# Substitutions in a minibinder against a Pseudomonas protein

The target was the NADH:ubiquinone oxidoreductase intermediate-associated protein 30 domain-containing protein from Pseudomonas.

Target sequence: MDSKLSFSATLSLPDMNIHLLETLHGKPALATLTSFSGGFFSGRPQTVDHSNLLGMHAKAEGGVIQPLMLHFRHTAGGYTLSIKNTGEHHNKFIGKSWFDAIGVKDSGKPTSFKLVDQKNRVITLENIKAKHSPLSLMTENKKYIGGLRMRGSPYRYLAETEAHSKLTFVLSII

Starting binder sequence: MELVEKMTEEQIAIFVMILDRIAQEGDKEKRPIVKYYLHAAYDRVKDTNPYIAKDLKEIMREYFGEELN

Structure prediction before any mutation:
């Protein structure tokens, strides 16, 4: 770990707010899914709570919210991400929770992310020269963070995706 | 397809979730195999599980523009 490369930042998109789904929508994020619920595959509709997963919500629809603030801790495997916002999830790690969706990870080893610039180069804080920088996040599986829709859910999730579906985030150093 | 015929409906639900994800990711090389398995899964559940069948119809319609019958 190299503390000189660690930093805090917000993560956003030009037209979308990024945050926990509960925060984006101002209420628990309940979804009714057929193929997967709560660690069981039942084949029948069940309601699950996705409040602690990260998602996207159009700025035009969601109003003003406090941005998601993250601490990026540099490690040998890349960066671990933790929630800097005050409240229930302060200092909790962000990682892959289930079905490739990302969100609050209550247990296990933190997920490592690599920062990837628009030229597909893996970078660190040393390479970030502007306060606002476009970049993508890559996981240990060599997949990128992009959007996901789940059949039966009204929400847009952040999840591991293939490179062609990756999002380019705006990283804003605090 | 013998593989789908041996699955329980719970296993088919998992399989449908995987097919939906692959279709959503837009890998053009996998589209024919995904479409094939959507048909096979639908034939397996169309008379026994209306919930999985509905999901399969939506996937086929959304990503392939076709109707499962």
């Amino acid at each position: 770990m190299d503390s000189k490369l660690s930093f805090s930042a917000t993560l956003s998109l030009p037209d979308m707010n990024i945050h926990l789904l509960e925060t984006l929508h101002g209420k628990p994020a309940l979804a009714t899914l057929t193929s997967f619920s709560g660690g069981f595959f039942s084949g029948r509709p069940q309601t699950v709570d996705h409040s602690n997963l990260l998602g996207m919500h159009a700025k035009a629809e969601g109003g003003v919210i406090q941005p998601l603030m993250l601490h990026f801790r540099h490690t040998a495997g890349g960066y671990t991400l933790s929630i800097k916002n005050t409240g229930e999830h302060h200092n909790k790690f962000i990682g892959k929770s289930w079905f490739d969706a990302i969100g609050v990870k209550d247990s296990g080893k933190p997920t490592s992310f690599k920062l990837v610039d628009q030229k597909n180069r893996v970078i660190t804080l040393e390479n970030i020269k502007a306060k606002h920088s476009p970049l993508s996040l890559m996981t240990e599986n060599k997949k990128y963070i992009g959007g996901l829709r789940m059949r039966g859910s009204p929400y847009r999730y952040l999840a591991e995706t293939e490179a062609h579906s990756k999002l380019t985030f705006v990283l804003s150093i605090i | 397809m013998e593989l789908v015929e041996k699955m329980t409906e719970e296993q088919i639900a998992i399989f449908v979730m995987i097919l939906d994800r692959i279709a959503q990711e837009g890998d053009k090389e996998k589209r024919p195999i995904v479409k094939y398995y959507l048909h096979a899964a639908y034939d397996r559940v169309k008379d026994t599980n209306p919930y999985i069948a509905k999901d399969l119809k939506e996937i086929m319609r959304e990503y392939f523009g076709e109707e499962l019958n």

All structures and outcomes described here were computed predictions, and none was tested by experiment.

Step 1. I14D and E58Y replaced binder Ile14, which rested against target Phe41 from helix 2, and Glu58, which formed a salt bridge with target Arg151 from helix 4. Predicted affinity was sharply down, and the starting design remained the running best. The variant could not be placed reliably on the target. A charge beside an aromatic ring and a lost ion pair were both plausible causes.

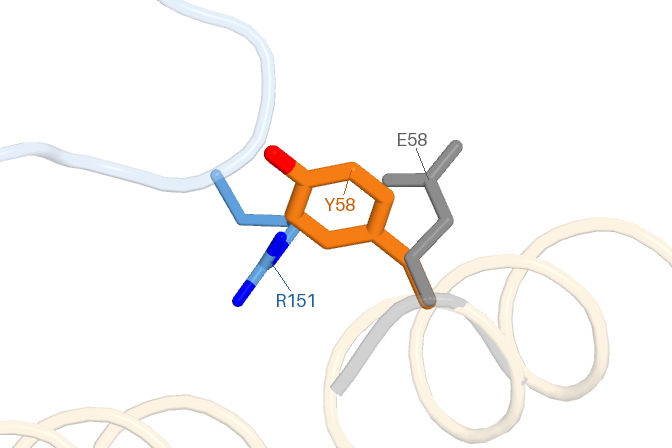
E58Y laid onto the earlier pose, with the old side chain in gray, the new one in orange and target Arg151 in blue. These views use one predicted model apiece and draw its polar contacts as dashes; the text counts only contacts that most of the models share.

Step 2. A13L enlarged binder Ala13 in helix 2, which only grazed target Ser35 and Gly43. With this substitution, predicted affinity was roughly preserved, and the running best stood. Leucine packed against both residues and target Phe41, so there appeared to be room for bulk but little reward for it.

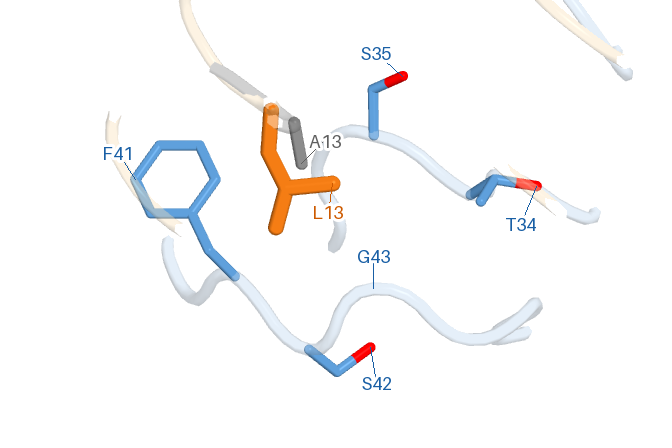
A13L with target Ser35, Phe41 and Gly43.

Step 3. I59A and E62R altered binder helix 4, where Ile59 lightly touched target Arg151 and Glu62 formed a salt bridge with it. This form was predicted to grip the target far less tightly and was dropped. No dependable binding geometry emerged. Repulsion between the two arginines was a likely cause, although the smaller alanine might also have weakened the binder's own packing.

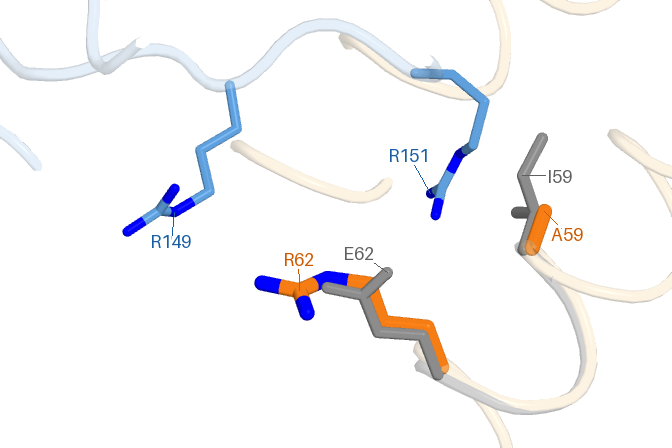
E62R and I59A laid onto the earlier pose, with target Arg149 and Arg151.

Step 4. N49S and I59D changed binder Asn49, a loop residue hydrogen-bonded to the backbone of target Gly43, and binder Ile59, at the edge of target Arg151. Grafting them onto the running best greatly loosened its predicted grip, and neither was kept. The arrangement of the complex was uncertain. Serine may have been too short for the hydrogen bond, or aspartate unsuited to a hydrophobic position.

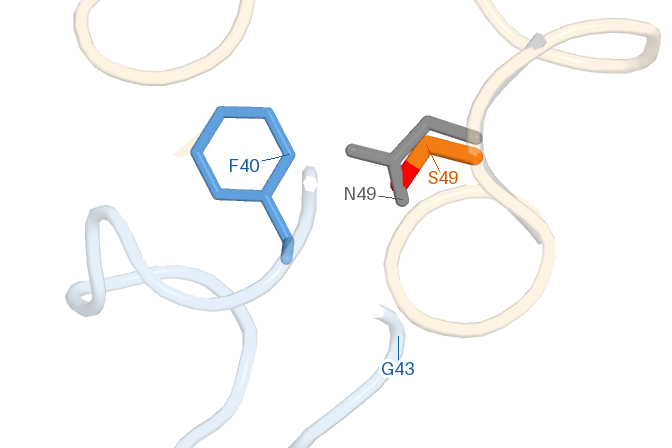
N49S with target Phe40 and Gly43.

Step 5. R21L was paired with Y51H. Binder Arg21, in helix 2, lay against target Phe99, formed a salt bridge with Asp100 and hydrogen-bonded to the Glu160 backbone, while binder Tyr51, in helix 4, contacted target Pro45. The binder ended up with far worse predicted binding, and the pair was discarded. Its new contacts could not be assigned with confidence. Leucine could supply neither of arginine's polar interactions, a plausible cost that could not be separated from the effect of histidine.

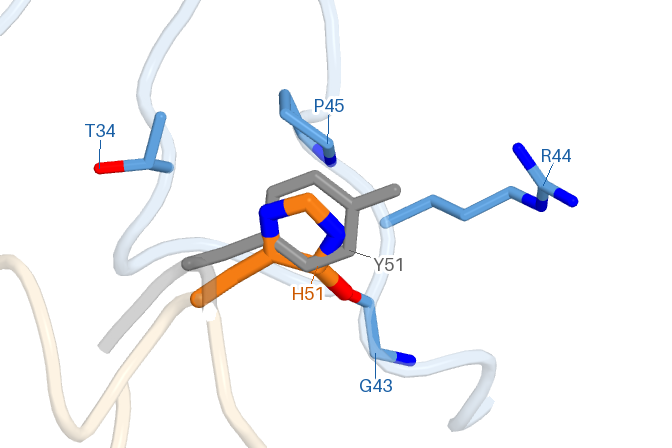
Y51H with target Gly43, Arg44 and Pro45.

Step 6. Q24E put a charge on binder position 24 in helix 2, where glutamine hydrogen-bonded to the backbone of target Arg149. Introducing it brought a decline in predicted binding, so glutamine stayed. The variant had no reliable placement. Glutamate lacked the amide's hydrogen-bond donor, and its charge may have been unfavorable near backbone carbonyls.

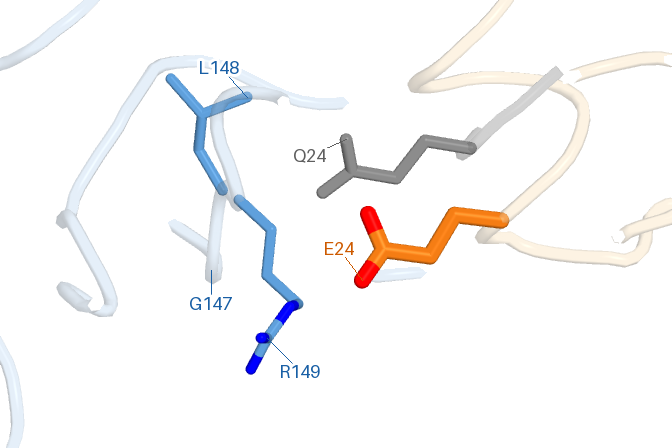
Q24E with target Gly147, Leu148 and Arg149.

Step 7. E25S replaced binder Glu25 in helix 2, which sat near the like-charged target Glu162 and shared a backbone hydrogen bond with target His164. Predicted affinity was essentially flat, and the substitution was not adopted. Serine made backbone hydrogen bonds with target His164 and Ser165, and binder Ala13 gained contact with target Phe41. The repulsion that was removed had perhaps cost little.

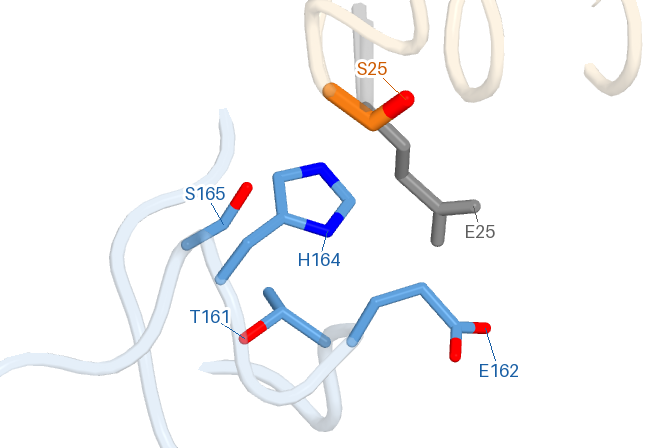
E25S with target Glu162, His164 and Ser165.

Step 8. I14M and R21K changed binder Ile14, which touched target Phe41, and binder Arg21, which engaged target Phe99, Asp100 and Glu160. Where both were made, predicted affinity climbed steeply, and the variant became the running best. Met14 reached both target Phe41 and Phe99. Lys21 kept the salt bridge and backbone hydrogen bond while packing against target Phe99, Asp100 and Leu148. Binder Met17 also gained contact with target Ser35, and binder Ile59 with target Arg151. Flexible methionine probably fitted the aromatic patch while lysine preserved the charge pairing, but neither could be credited alone.

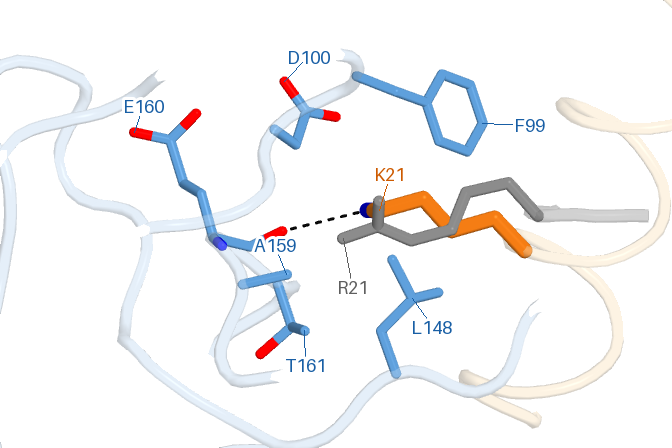
R21K with target Phe99, Asp100, Leu148 and Glu160.

Step 9. I18L and Q24E altered binder helix 2, where Ile18 now leaned on target Phe99 and Gln24 both packed against target Arg149 and bonded to its backbone. The resulting form was modelled as holding the target much less tightly and was set aside. Leu18 scarcely reached target Phe99, and binder Met14 and Met17 lost target Phe99 and Ser35, respectively. Glu24 kept its predecessor's contacts and added target Leu148. Poorer hydrophobic packing may have compounded the cost of Q24E seen in step 6.

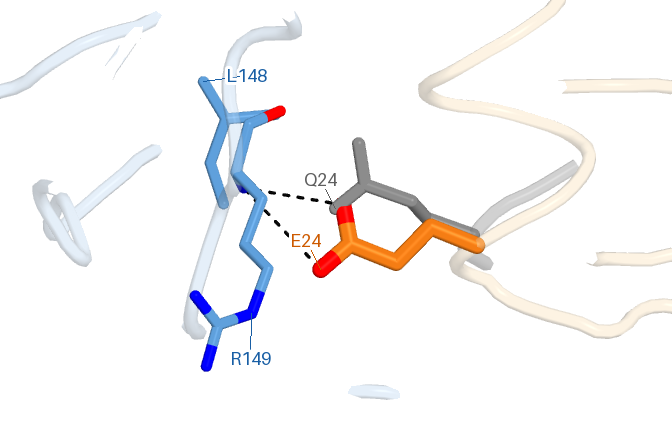
Q24E with target Leu148 and Arg149.

Step 10. D20Q neutralized binder Asp20 in helix 2, which lay against target Arg151 and formed a salt bridge with it. Adding it to the running best weakened the computed grip severely, so aspartate was retained. Glutamine touched target Met150 and hydrogen-bonded to the Arg151 backbone, while binder Met14 lost contact with target Phe99. The new neutral contacts apparently could not make up for the ion pair.

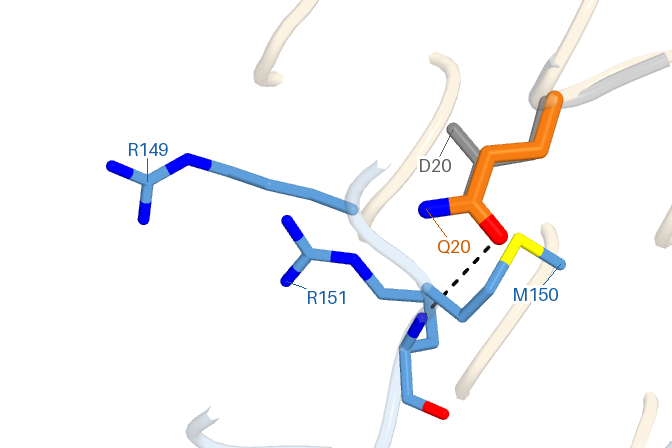
D20Q with target Arg149, Met150 and Arg151.

Step 11. V16A and E29S shortened binder Val16 in helix 2 and Glu29 in helix 3, neither of which touched the target consistently. As for this pair, the design was predicted to bind better, and both substitutions were carried forward. The new residues likewise made no steady contact, so the interface offered no explanation for the gain.

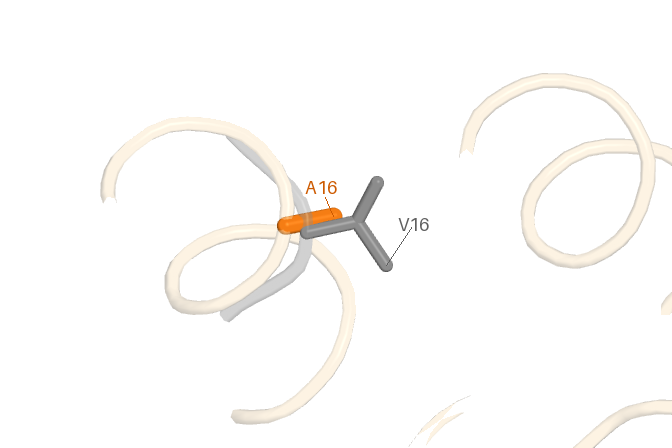
V16A, with no target residue near enough to be drawn.

Step 12. I52V and E62R changed binder helix 4, where Ile52 now contacted target Thr34 and Glu62 formed salt bridges with target Arg149 and Arg151. Introducing them produced a large decline in predicted binding, and the running best was unchanged. No trustworthy bound arrangement was found. As in step 3, charge reversal beside target arginines was a likely cause, although both steps included a second substitution.

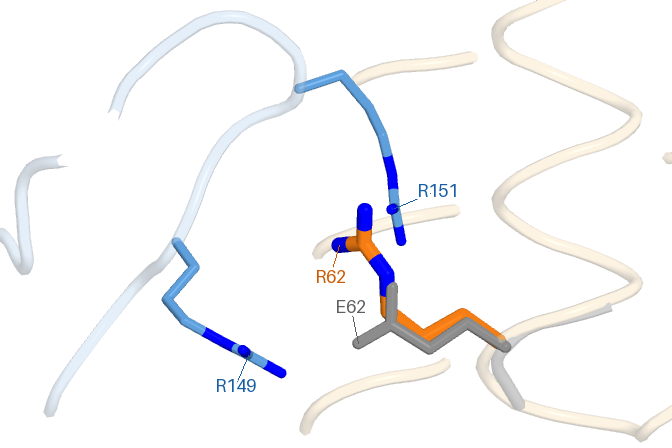
E62R laid onto the earlier pose, with target Arg149 and Arg151.

Step 13. A23L enlarged binder Ala23, a helix 2 residue without persistent target contact. Predicted affinity was up, and the variant became the running best. Leucine also stayed off the interface, but binder Met14 gained target Trp98 and binder Glu25 gained target Thr161, while binder Ala13 lost target Phe41. The benefit was presumably indirect, perhaps through a change in how the helix was seated.

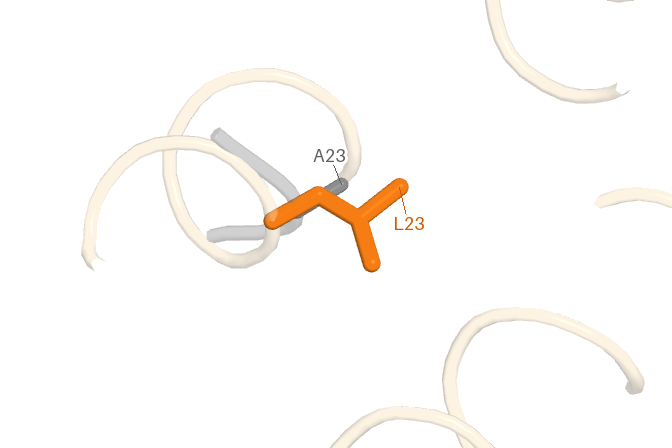
A23L, with no target residue close enough to be shown.

Step 14. E10D and Y51R replaced binder Glu10 in helix 2, which rested on target Phe41, and binder Tyr51, which lay against target Arg44 and Pro45. With both in place, modelled affinity fell steeply, and neither was retained. Asp10 only brushed target Ser37 and Phe41. Arg51 kept the tyrosine's packing partners and bonded to the target Gly43 backbone, but binder Asn49 lost its own bond there. Binder Met14 traded target Trp98 for Phe36, and binder Met17 lost target Ser35. Shorter reach at position 10, or a positive charge beside target Arg44, may have unsettled the interface.

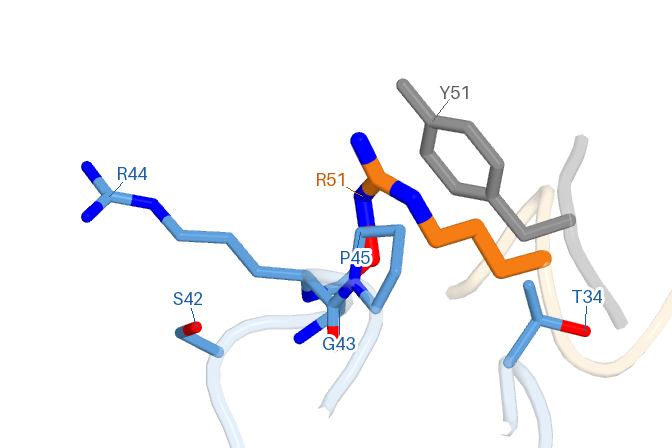
Y51R with target Gly43, Arg44 and Pro45.

Step 15. Y51T and Y63G removed two rings from binder helix 4, where Tyr51 contacted target Arg44 and Pro45 and Tyr63 grazed target Arg151. This form was expected to grip far less tightly and was not kept. Thr51 touched target Thr34 and Pro45 but not Arg44, and Gly63 made no steady contact. Binder Glu9, Met14 and Asn49 lost their contacts with target Phe41, Trp98 and Gly43, respectively. Reduced aromatic packing or destabilization of the helix by glycine could have been responsible.

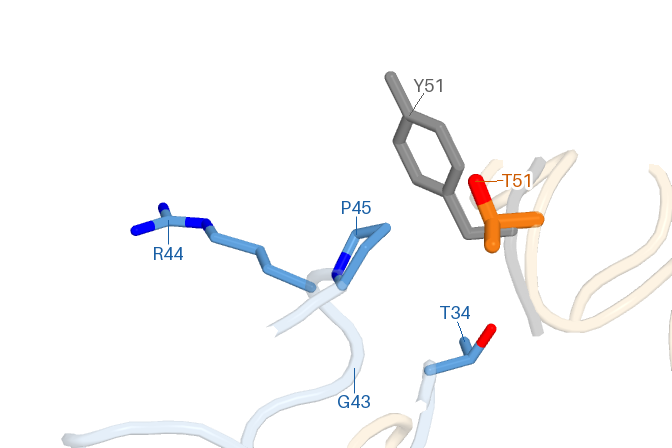
Y51T with target Thr34, Arg44 and Pro45.

The best design overall came from step 13 and carried I14M, V16A, R21K, A23L and E29S. It was predicted to bind far better than the starting design, and its interface was modelled with confidence.

Final binder sequence: MELVEKMTEEQIAMFAMILDKILQEGDKSKRPIVKYYLHAAYDRVKDTNPYIAKDLKEIMREYFGEELN

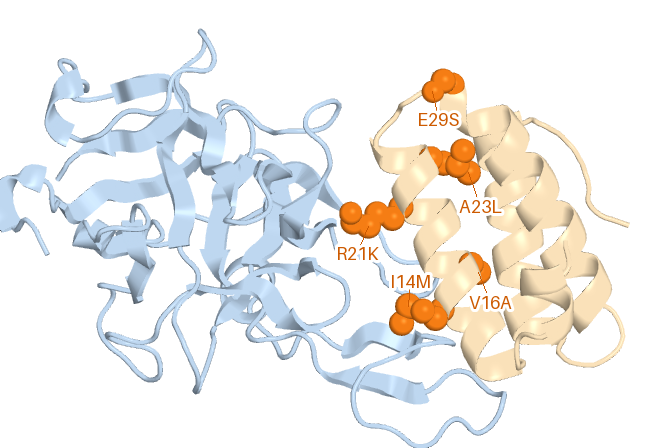
The final complex, with the target in pale blue, the binder in pale orange and side chains that differ from the start as orange spheres.

The predictions favored a hydrophobic face on binder helix 2, with Met14 and Met17 against target Trp98 and Phe99, and Ile18 against the latter. Beside it they favored complementary charges: binder Lys21 opposite target Asp100, and binder Asp20 and Glu62 opposite target Arg151, which binder Asp55 and Ile59 also flanked. Neutral amides at binder positions 24 and 49 bonded to the target backbone at Arg149 and Gly43, and the binder's aromatic Tyr51 covered target Arg44 and Pro45. Away from the interface, Leu23 and the combination of Ala16 and Ser29 also helped the binder.

The clearest things to avoid, each predicted from a single substitution, were neutralizing binder Asp20 and making Gln24 acidic. Paired substitutions argued less directly against aspartate at binder positions 14 or 59, losing the positive charge at 21, reversing the charge at 62, and replacing Tyr51.